# Interface edits in a minibinder against a type I secretion domain protein

The target was a type I secretion C-terminal target domain-containing protein from Hyphomicrobiales.

Target sequence: DTITDFSAAQGDRIDLSQIDANTTVGGNQDFTFLGTAAFTGHAGELRETAVAGGYLVSGDLNGDGVSDFQLMVNTSAALHADSFFL

Starting minibinder sequence: QNFHGVHVKKGPPYSYRPLKQAIKNLKAMKKVYPLLAVEESKRFLKLYKKLKKKSKDKKQVKEIKKDFREFIKDLAKSKDKKIRKIAKKILKKL

A model of the two together, with the target as the first chain:
């Protein structure tokens, strides 16, 4: 999935609230956004990586340190926790 | 996994709910990357000041301030000298 023409400055927010960020427990858990920092092995972590054209947003839903969720965001500035509904 | 629940919505970053979420995120980030958490708190302070300036709901402003202040006071007790210095500077500006 790719989000085109995204601008946090214009008030765009990525709503991830319908995604269970932690598949190891029941219910719908929220992501923890780590910015560009590496996954730590805890389930429910979300991070971004600068790539051509924007940022690749990646999530580790089961805590194995490997991305289980990827979303390409075409934007000019790094994302922050307030760029999402986690 | 399928990504059916991803949507783009509008909303300013300095409104109540995104800032409450951001405090929750700072607390979680502190557990694994405390220096990053205190650096990101500088951005939160800027957003809080925008909320304070624009909000007509002073109860929400006070609640956000209280929650954030409690979080930063904890960082000001950090064993890491750099984290303490940044946290204390944020408290003076809050």
């Amino acid at each position: 999935d790719t989000i085109t023409d995204f601008s946090a400055a214009q008030g765009d927010r990525i709503d991830l609230s319908q995604i269970d960020a932690n598949t190891t427990v029941g219910g719908n858990q929220d992501f923890t956004f780590l910015g560009t920092a590496a996954f730590t092995g805890h389930a429910g972590e979300l991070r971004e990586t600068a790539v051509a054209g924007g940022y690749l947003v990646s999530g580790d839903l089961n805590g194995d340190g490997v991305s289980d969720f990827q979303l390409m965001v075409n934007t000019s500035a790094a994302l922050h926790a307030d760029s999402f509904f986690l | 996994q399928n990504f059916h629940g991803v949507h783009v919505k509008k909303g300013p970053p300095y409104s109540y709910r995104p800032l409450k979420q951001a405090i929750k995120n700072l607390k979680a980030m502190k557990k694994v990357y405390p220096l990053l958490a205190v650096e990101e708190s500088k951005r939160f302070l800027k957003l809080y000041k925008k909320l304070k300036k624009k909000s007509k709901d002073k109860k929400q402003v006070k609640e956000i301030k209280k929650d954030f202040r409690e979080f930063i006071k904890d960082l000001a007790k950090s064993k890491d000298k750099k984290i303490r210095k940044i946290a204390k500077k944020i408290l003076k500006k809050l």

All structures and outcomes described here were predicted by computation, and none was measured in an experiment.

## 1. Candidate E40I

E40I ranked far worse than the starting design. Glu40, in the binder's second helix, had formed a hydrogen bond with target His80, whereas isoleucine only grazed target Ala81. A hydrocarbon side chain cannot replace that bond, which probably contributed to the decline, although contacts also shifted around binder Pro13.

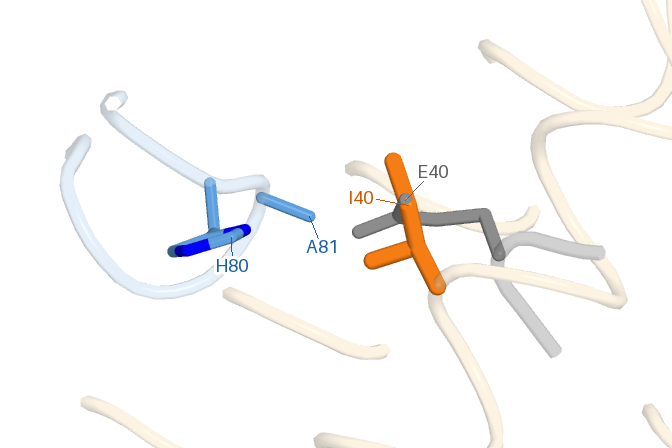
The E40I edit, with the old side chain in gray, the new one in orange, and target His80 and Ala81 in blue. In every panel, a dashed line is a polar contact in that particular model; the description keeps to bonds found in a majority of the models.

## 2. Candidate N25R

With N25R, the design ranked far worse than the start. In the binder's first helix, Asn25 had hydrogen-bonded to the backbone of target Phe33 and rested against target Phe33 and Ala81. The arginine could not be placed reliably, so its contacts were uncertain. A site that suited a short, neutral amide may have had no room for a long, charged side chain.

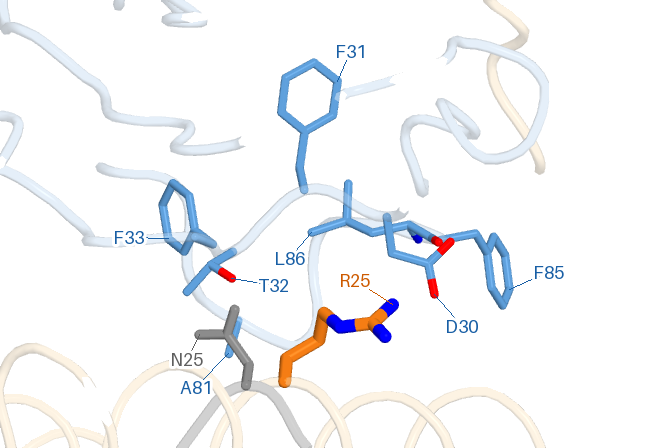
The N25R edit among target residues including Asp30, Phe33, Ala81 and Leu86.

## 3. Candidate V6K/H7K

The double edit V6K/H7K ranked far worse, leaving the starting design as the current lead. Binder Val6 had lain against target Leu16 and Phe69, and binder His7 had paired backbone to backbone with target Asp15. Lys6 now took over that pairing, Lys7 occupied the former place of binder Val8 beside target Ile3, Phe6 and Asp12, and Val8 paired with target Arg13.

The binder strand had thus slipped by one residue. A new salt bridge from Lys7 to target Asp12 apparently did not make up for the displaced hydrophobic packing, though neither edit could be blamed alone.

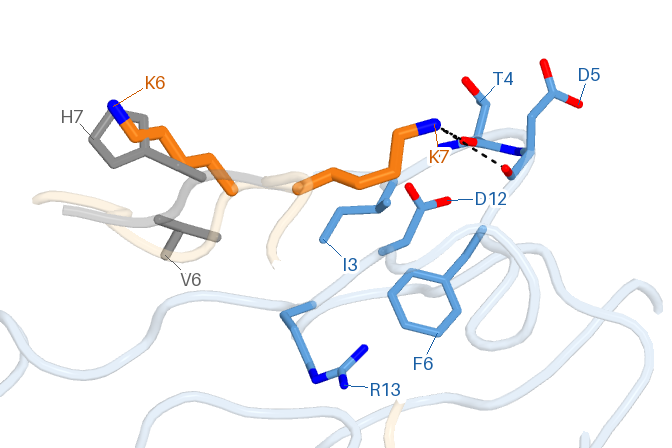
The V6K/H7K edits, with the old binder laid onto the new pose, near target Ile3, Phe6, Asp12 and Arg13.

## 4. Candidate A22T

A22T ranked better than the start and was carried forward as the current lead. Ala22, in the binder's first helix, had made no consistent contact with the target, and threonine only just reached target Asp82. A small hydroxyl-bearing side chain plausibly suited this polar neighbourhood, but so marginal a contact did not fully explain the gain.

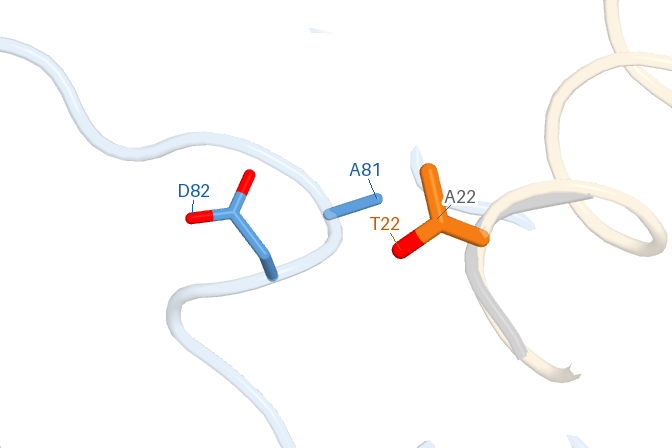
The A22T edit beside target Ala81 and Asp82.

## 5. Candidate Y33K

Against the new lead, Y33K ranked far worse. From the loop after the binder's first helix, Tyr33 had covered target Leu34, Ala37 and Thr40 and hydrogen-bonded to the backbone of target Ala38. Lysine kept only the contact with Ala37. Its narrow, flexible chain was probably a poor substitute for a broad ring that held a hydroxyl in position.

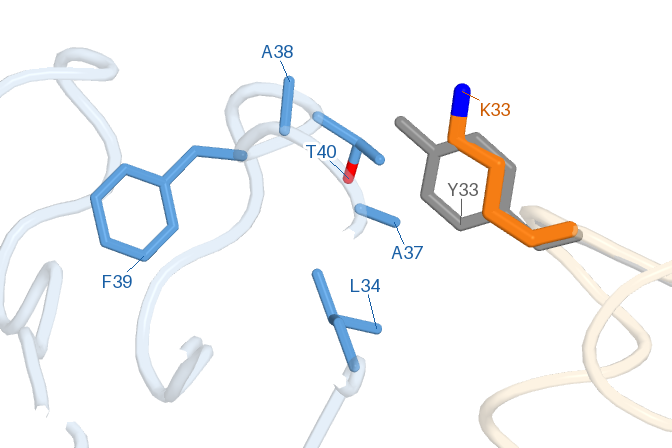
The Y33K edit with target Leu34, Ala37, Ala38 and Thr40.

## 6. Candidate Y33N

Y33N also ranked far worse than the current lead. Asparagine scarcely reached target Ala37 and reproduced neither the tyrosine's packing nor its bond to the target backbone. Together with the lysine result, this suggested that polarity alone was insufficient at binder position 33, and that the reach and surface of the ring mattered.

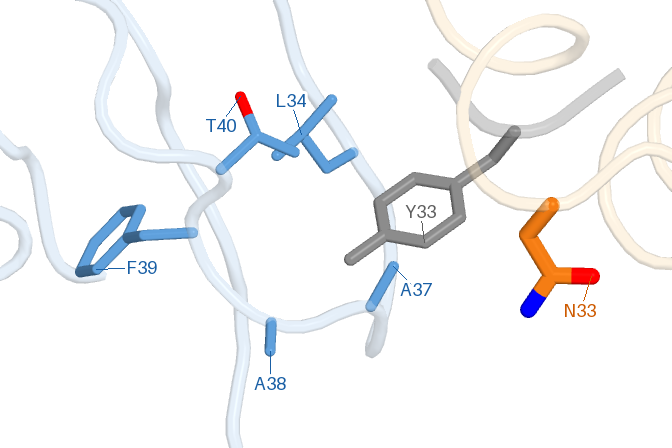
The Y33N edit facing target Leu34, Ala37, Ala38 and Thr40.

## 7. Candidate V6N/K24Y

V6N/K24Y ranked about level with the current lead and was not kept. In the binder's N-terminal loop, Asn6 gave up the valine's contacts with target Leu16 and Phe69, while binder Phe3 settled against target Leu16 and Ile19. In the first helix, Tyr24 replaced the lysine's salt bridge to target Asp30 with a hydrogen bond and packing against the same residue. Each loss may have been compensated locally, or the edits may have offset one another.

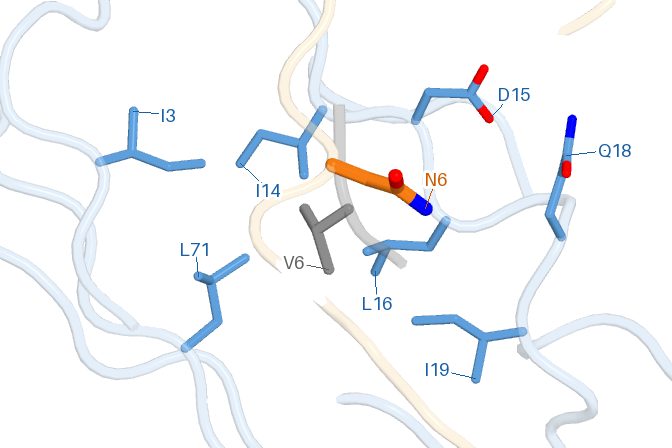
The V6N edit near target Leu16, Ile19 and Leu71.

## 8. Candidate V6T/Q21F

The pair V6T/Q21F ranked far worse than the current lead. Binder Thr6 had no lasting target contact, and binder Phe3 again met target Leu16 and Ile19. Gln21, in the binder's first helix, had hydrogen-bonded to the backbone of target Ala81, Phe84 and Leu86, whereas phenylalanine simply lay against target Phe85. Losing those bonds was a plausible cause, since the preceding candidate had tolerated the removal of Val6, but neither edit was tested alone.

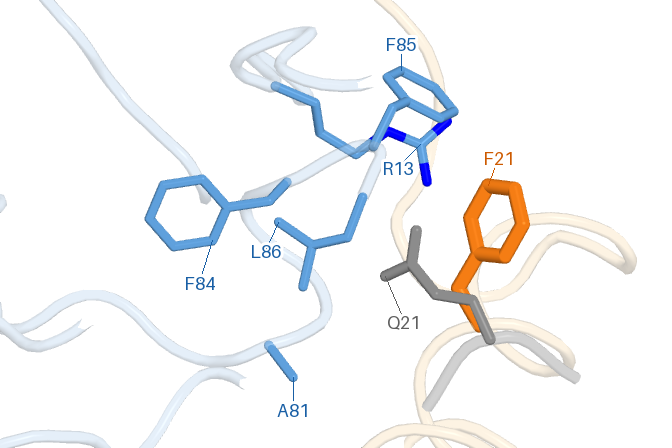
The Q21F edit with target Ala81, Phe84, Phe85 and Leu86.

## 9. Candidate G5Y

G5Y left the ranking essentially unchanged and was not adopted. Gly5, in the binder's N-terminal loop, had brushed target Asp15 and Gln18, and tyrosine made fuller contact with Gln18. Laying a ring against this polar loop residue seemed to add little.

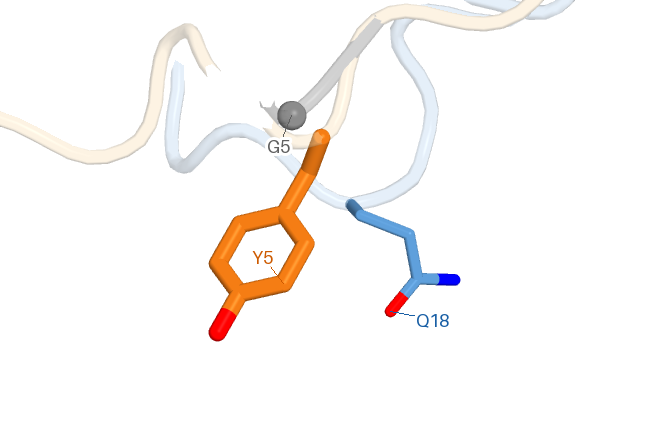
The G5Y edit next to target Gln18.

## 10. Candidate K9H/P18A

K9H/P18A ranked better, and both edits joined A22T in the current lead. On the binder strand, His9 preserved the lysine's backbone pairing with target Arg13 and its packing against target Asp15 and Phe85, but exchanged the salt bridge to Asp15 for a hydrogen bond. In the first helix, Ala18 stayed against target Arg13, as proline had, and added a backbone hydrogen bond to it.

Nearby, binder Lys10 gained a salt bridge and a hydrogen bond to target Asp5, while some contacts disappeared, including that of binder Val8 with target Phe6. Removing the rigid proline may have let the binder settle more favorably around target Arg13, but the gain could be credited only to the pair.

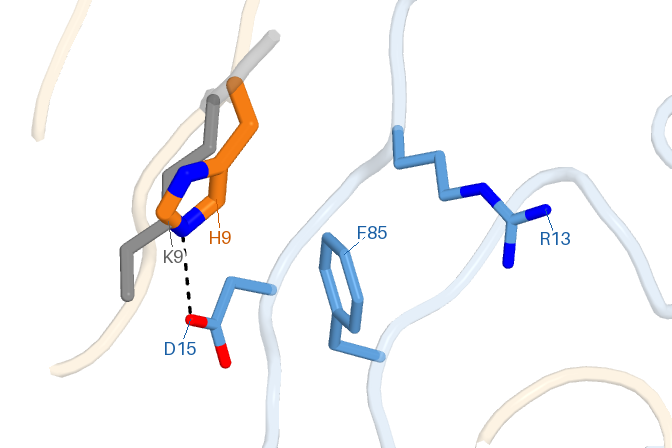
The K9H edit with target Arg13, Asp15 and Phe85.

## 11. Candidate V6I

V6I ranked about the same as the new lead and was not retained. Binder Val6 by now contacted only target Leu16, whereas the larger isoleucine also reached target Ile19, Phe69 and Leu71. Binder Phe3, however, lost its contact with Leu71. The edit may have redistributed packing across this hydrophobic patch without a net benefit.

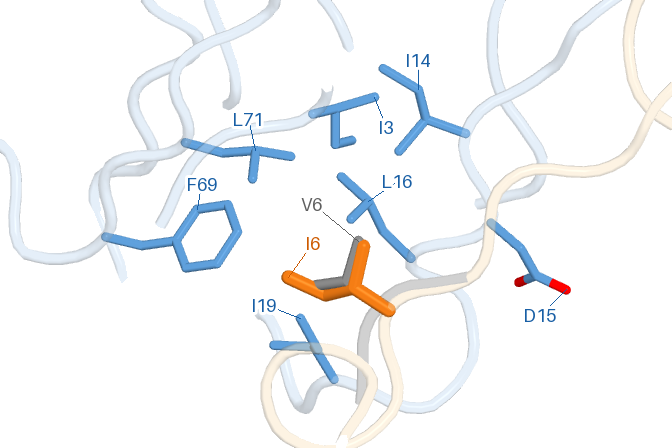
The V6I edit among target Leu16, Ile19, Phe69 and Leu71.

## 12. Candidate V6I/Y14D

No clear change in rank followed V6I/Y14D, so the current lead stood. Binder Ile6 again spread across the hydrophobic patch as binder Phe3 left target Leu71. Position 14, in the loop after the binder strand, made no persistent target contact as either tyrosine or aspartate. A backbone hydrogen bond from binder Pro13 to target Arg13 was lost at no evident cost.

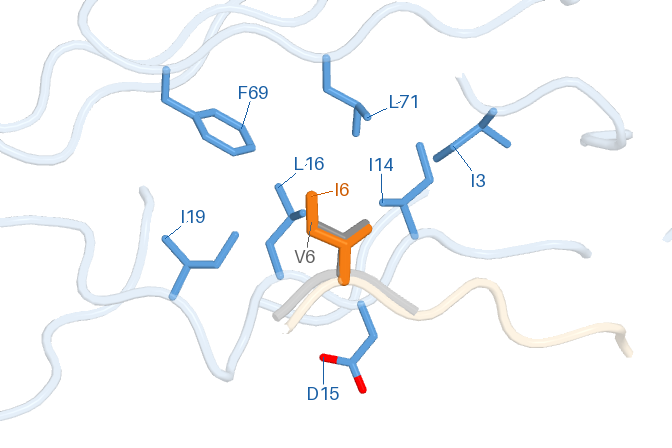
The V6I edit of this pair, with target Leu16, Ile19, Phe69 and Leu71.

## 13. Candidate D57N

D57N ranked on a par with the current lead and was set aside. Neither side chain engaged the target from this binder loop, which probably explained why removing the charge mattered little. Elsewhere, binder Gly11 gained a backbone hydrogen bond to target Asp12, and binder Arg43 lost its hydrogen bond to target His80.

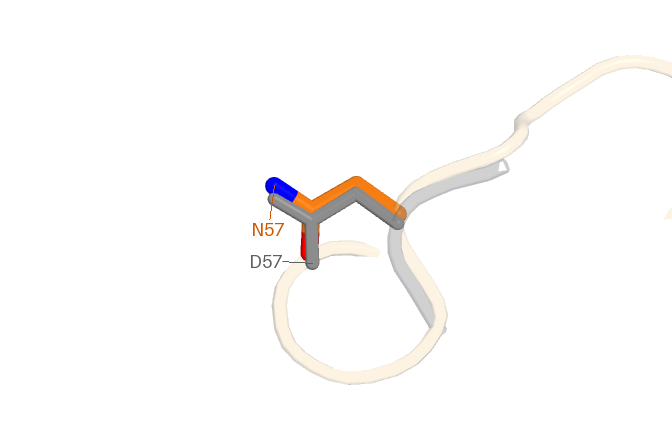
The D57N edit, with no target residue close enough to be drawn.

## 14. Candidate V6I/K54H

The ranking held steady with V6I/K54H, and neither edit was carried forward. Binder Ile6 made the same broader contacts as before, again with binder Phe3 losing target Leu71. Position 54, in the binder's second helix, had no regular target partner before or after. Once more, extra hydrophobic contact at position 6 brought no apparent advantage.

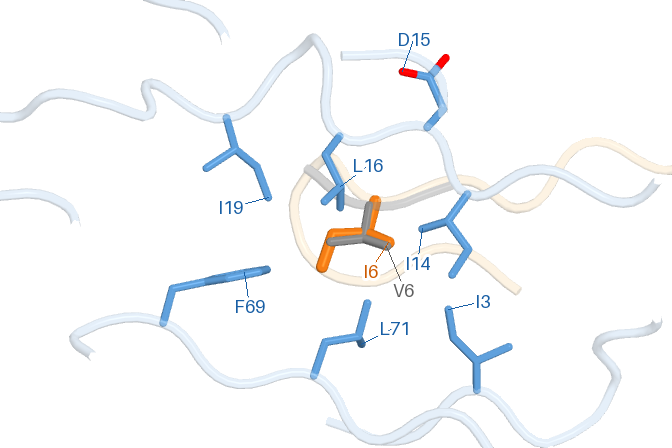
The V6I edit beside target residues including Leu16, Ile19, Phe69 and Leu71.

## 15. Candidate Q21F/V32S

Q21F/V32S ranked roughly equal to the current lead, which remained in place. Both edits lay in the binder's first helix. Phe21 kept the glutamine's contact with target Phe85 and added target Leu86, while Ser32 lost the valine's packing against target Leu34 and only skimmed target Thr40 and Glu45.

In this lead, Gln21 no longer hydrogen-bonded to the target backbone, which may explain why phenylalanine was tolerated here although candidate 8 had fared poorly. The accompanying edits differed, however, so the comparison was not conclusive.

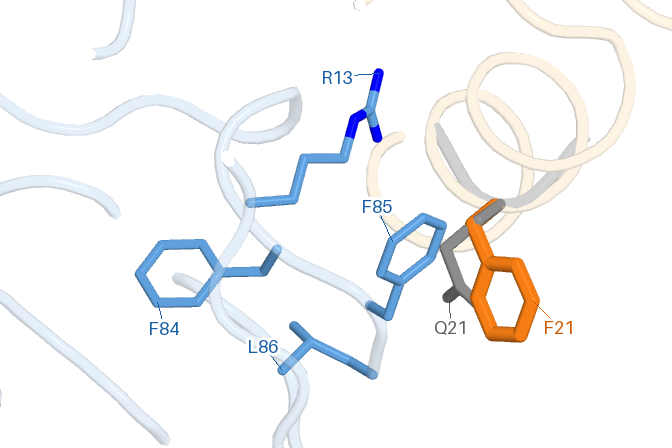
The Q21F edit near target Arg13, Phe84, Phe85 and Leu86.

## 16. Candidate E40Y

E40Y ranked worse than the current lead. Binder Glu40 had hydrogen-bonded to target His80 and the backbone of target Ala81. Tyrosine lay against both residues and target Gly35 but made neither bond, and binder Arg43 also lost its hydrogen bond to His80. The decline was smaller than with isoleucine, albeit on a different lead, suggesting that packing could only partly replace the glutamate's polar interactions.

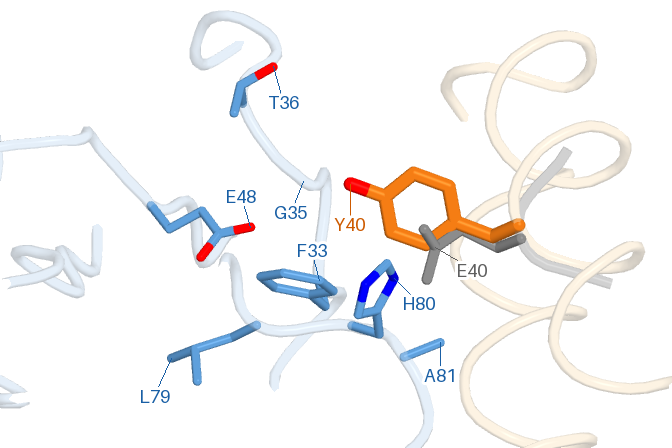
The E40Y edit with target residues including Gly35, His80 and Ala81.

## 17. Candidate Q21F/T22H

With Q21F/T22H, the design ranked much as the current lead did and did not replace it. Binder Phe21 maintained contact with target Phe85. Binder Thr22 had, in this lead, hydrogen-bonded to target Arg13 and rested against target Asp82; histidine lost that bond but contacted both Asp82 and target Ala81. Binder Ala18 also parted from Arg13, and binder Glu40 came near the like-charged Asp82. These mostly unfavorable shifts did not readily explain the unchanged rank.

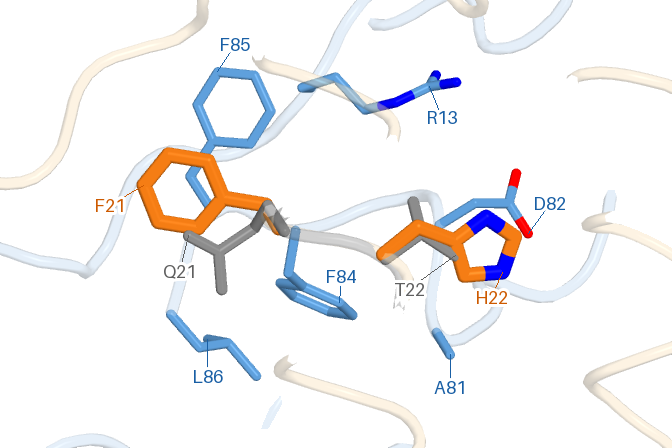
The Q21F/T22H edits with target Arg13, Ala81, Asp82 and Phe85.

## 18. Candidate Y14D

On its own, Y14D ranked about the same as the current lead and was not kept. Neither residue held a contact with the target, and binder Pro13 again lost its backbone hydrogen bond to target Arg13. As in candidate 12, this loop position appeared tolerant of a large change in chemistry.

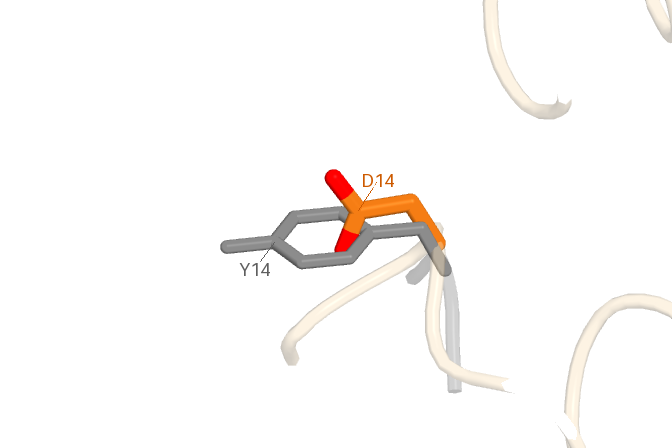
The Y14D edit, with no target residue near enough to be shown.

## The final design and the target's preferences

The best design overall was candidate 10, which carried K9H/P18A/A22T. It ranked far better than the starting design, and its interface was predicted with confidence.

Final sequence: QNFHGVHVHKGPPYSYRALKQTIKNLKAMKKVYPLLAVEESKRFLKLYKKLKKKSKDKKQVKEIKKDFREFIKDLAKSKDKKIRKIAKKILKKL

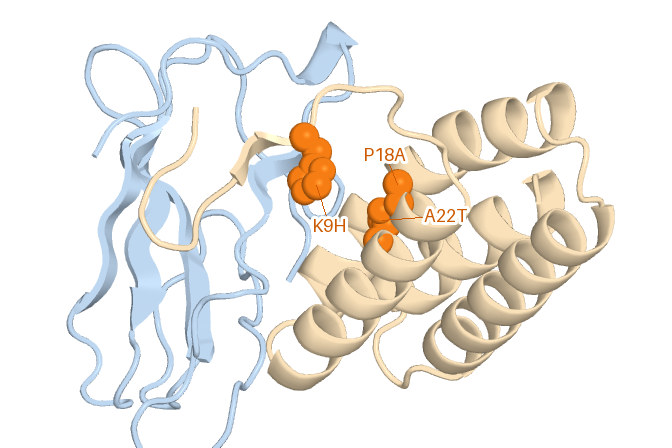
The whole final complex, with the target in pale blue, the binder in pale orange, and the side chains that differ from the start as orange spheres.

The predictions favored a binder strand paired in register with target Arg13 and Asp15, with binder Val8 against target Ile3 and a positive Lys10 beside target Asp5 and Asp12. They preferred histidine at binder position 9 together with alanine at 18, and a small polar threonine at 22, near target Arg13 and Asp82.

Binder positions 25, 33 and 40 appeared to carry much of the remaining interface. The predictions favored a short amide at 25 to bond to the target backbone, a tyrosine at 33 to cover target Leu34, Ala37 and Thr40 while reaching the Ala38 backbone, and a glutamate at 40 to hydrogen-bond to target His80.

They disfavored arginine at 25, lysine or asparagine at 33, isoleucine or tyrosine at 40, paired lysines at 6 and 7, and V6T/Q21F where binder Gln21 still bonded to the target backbone. Added bulk at 5 or 6 and edits outside the interface at 14, 54 and 57 brought no evident gain. Overall, the predictions favored preserving strand register and well-placed polar side chains over simply enlarging hydrophobic contact.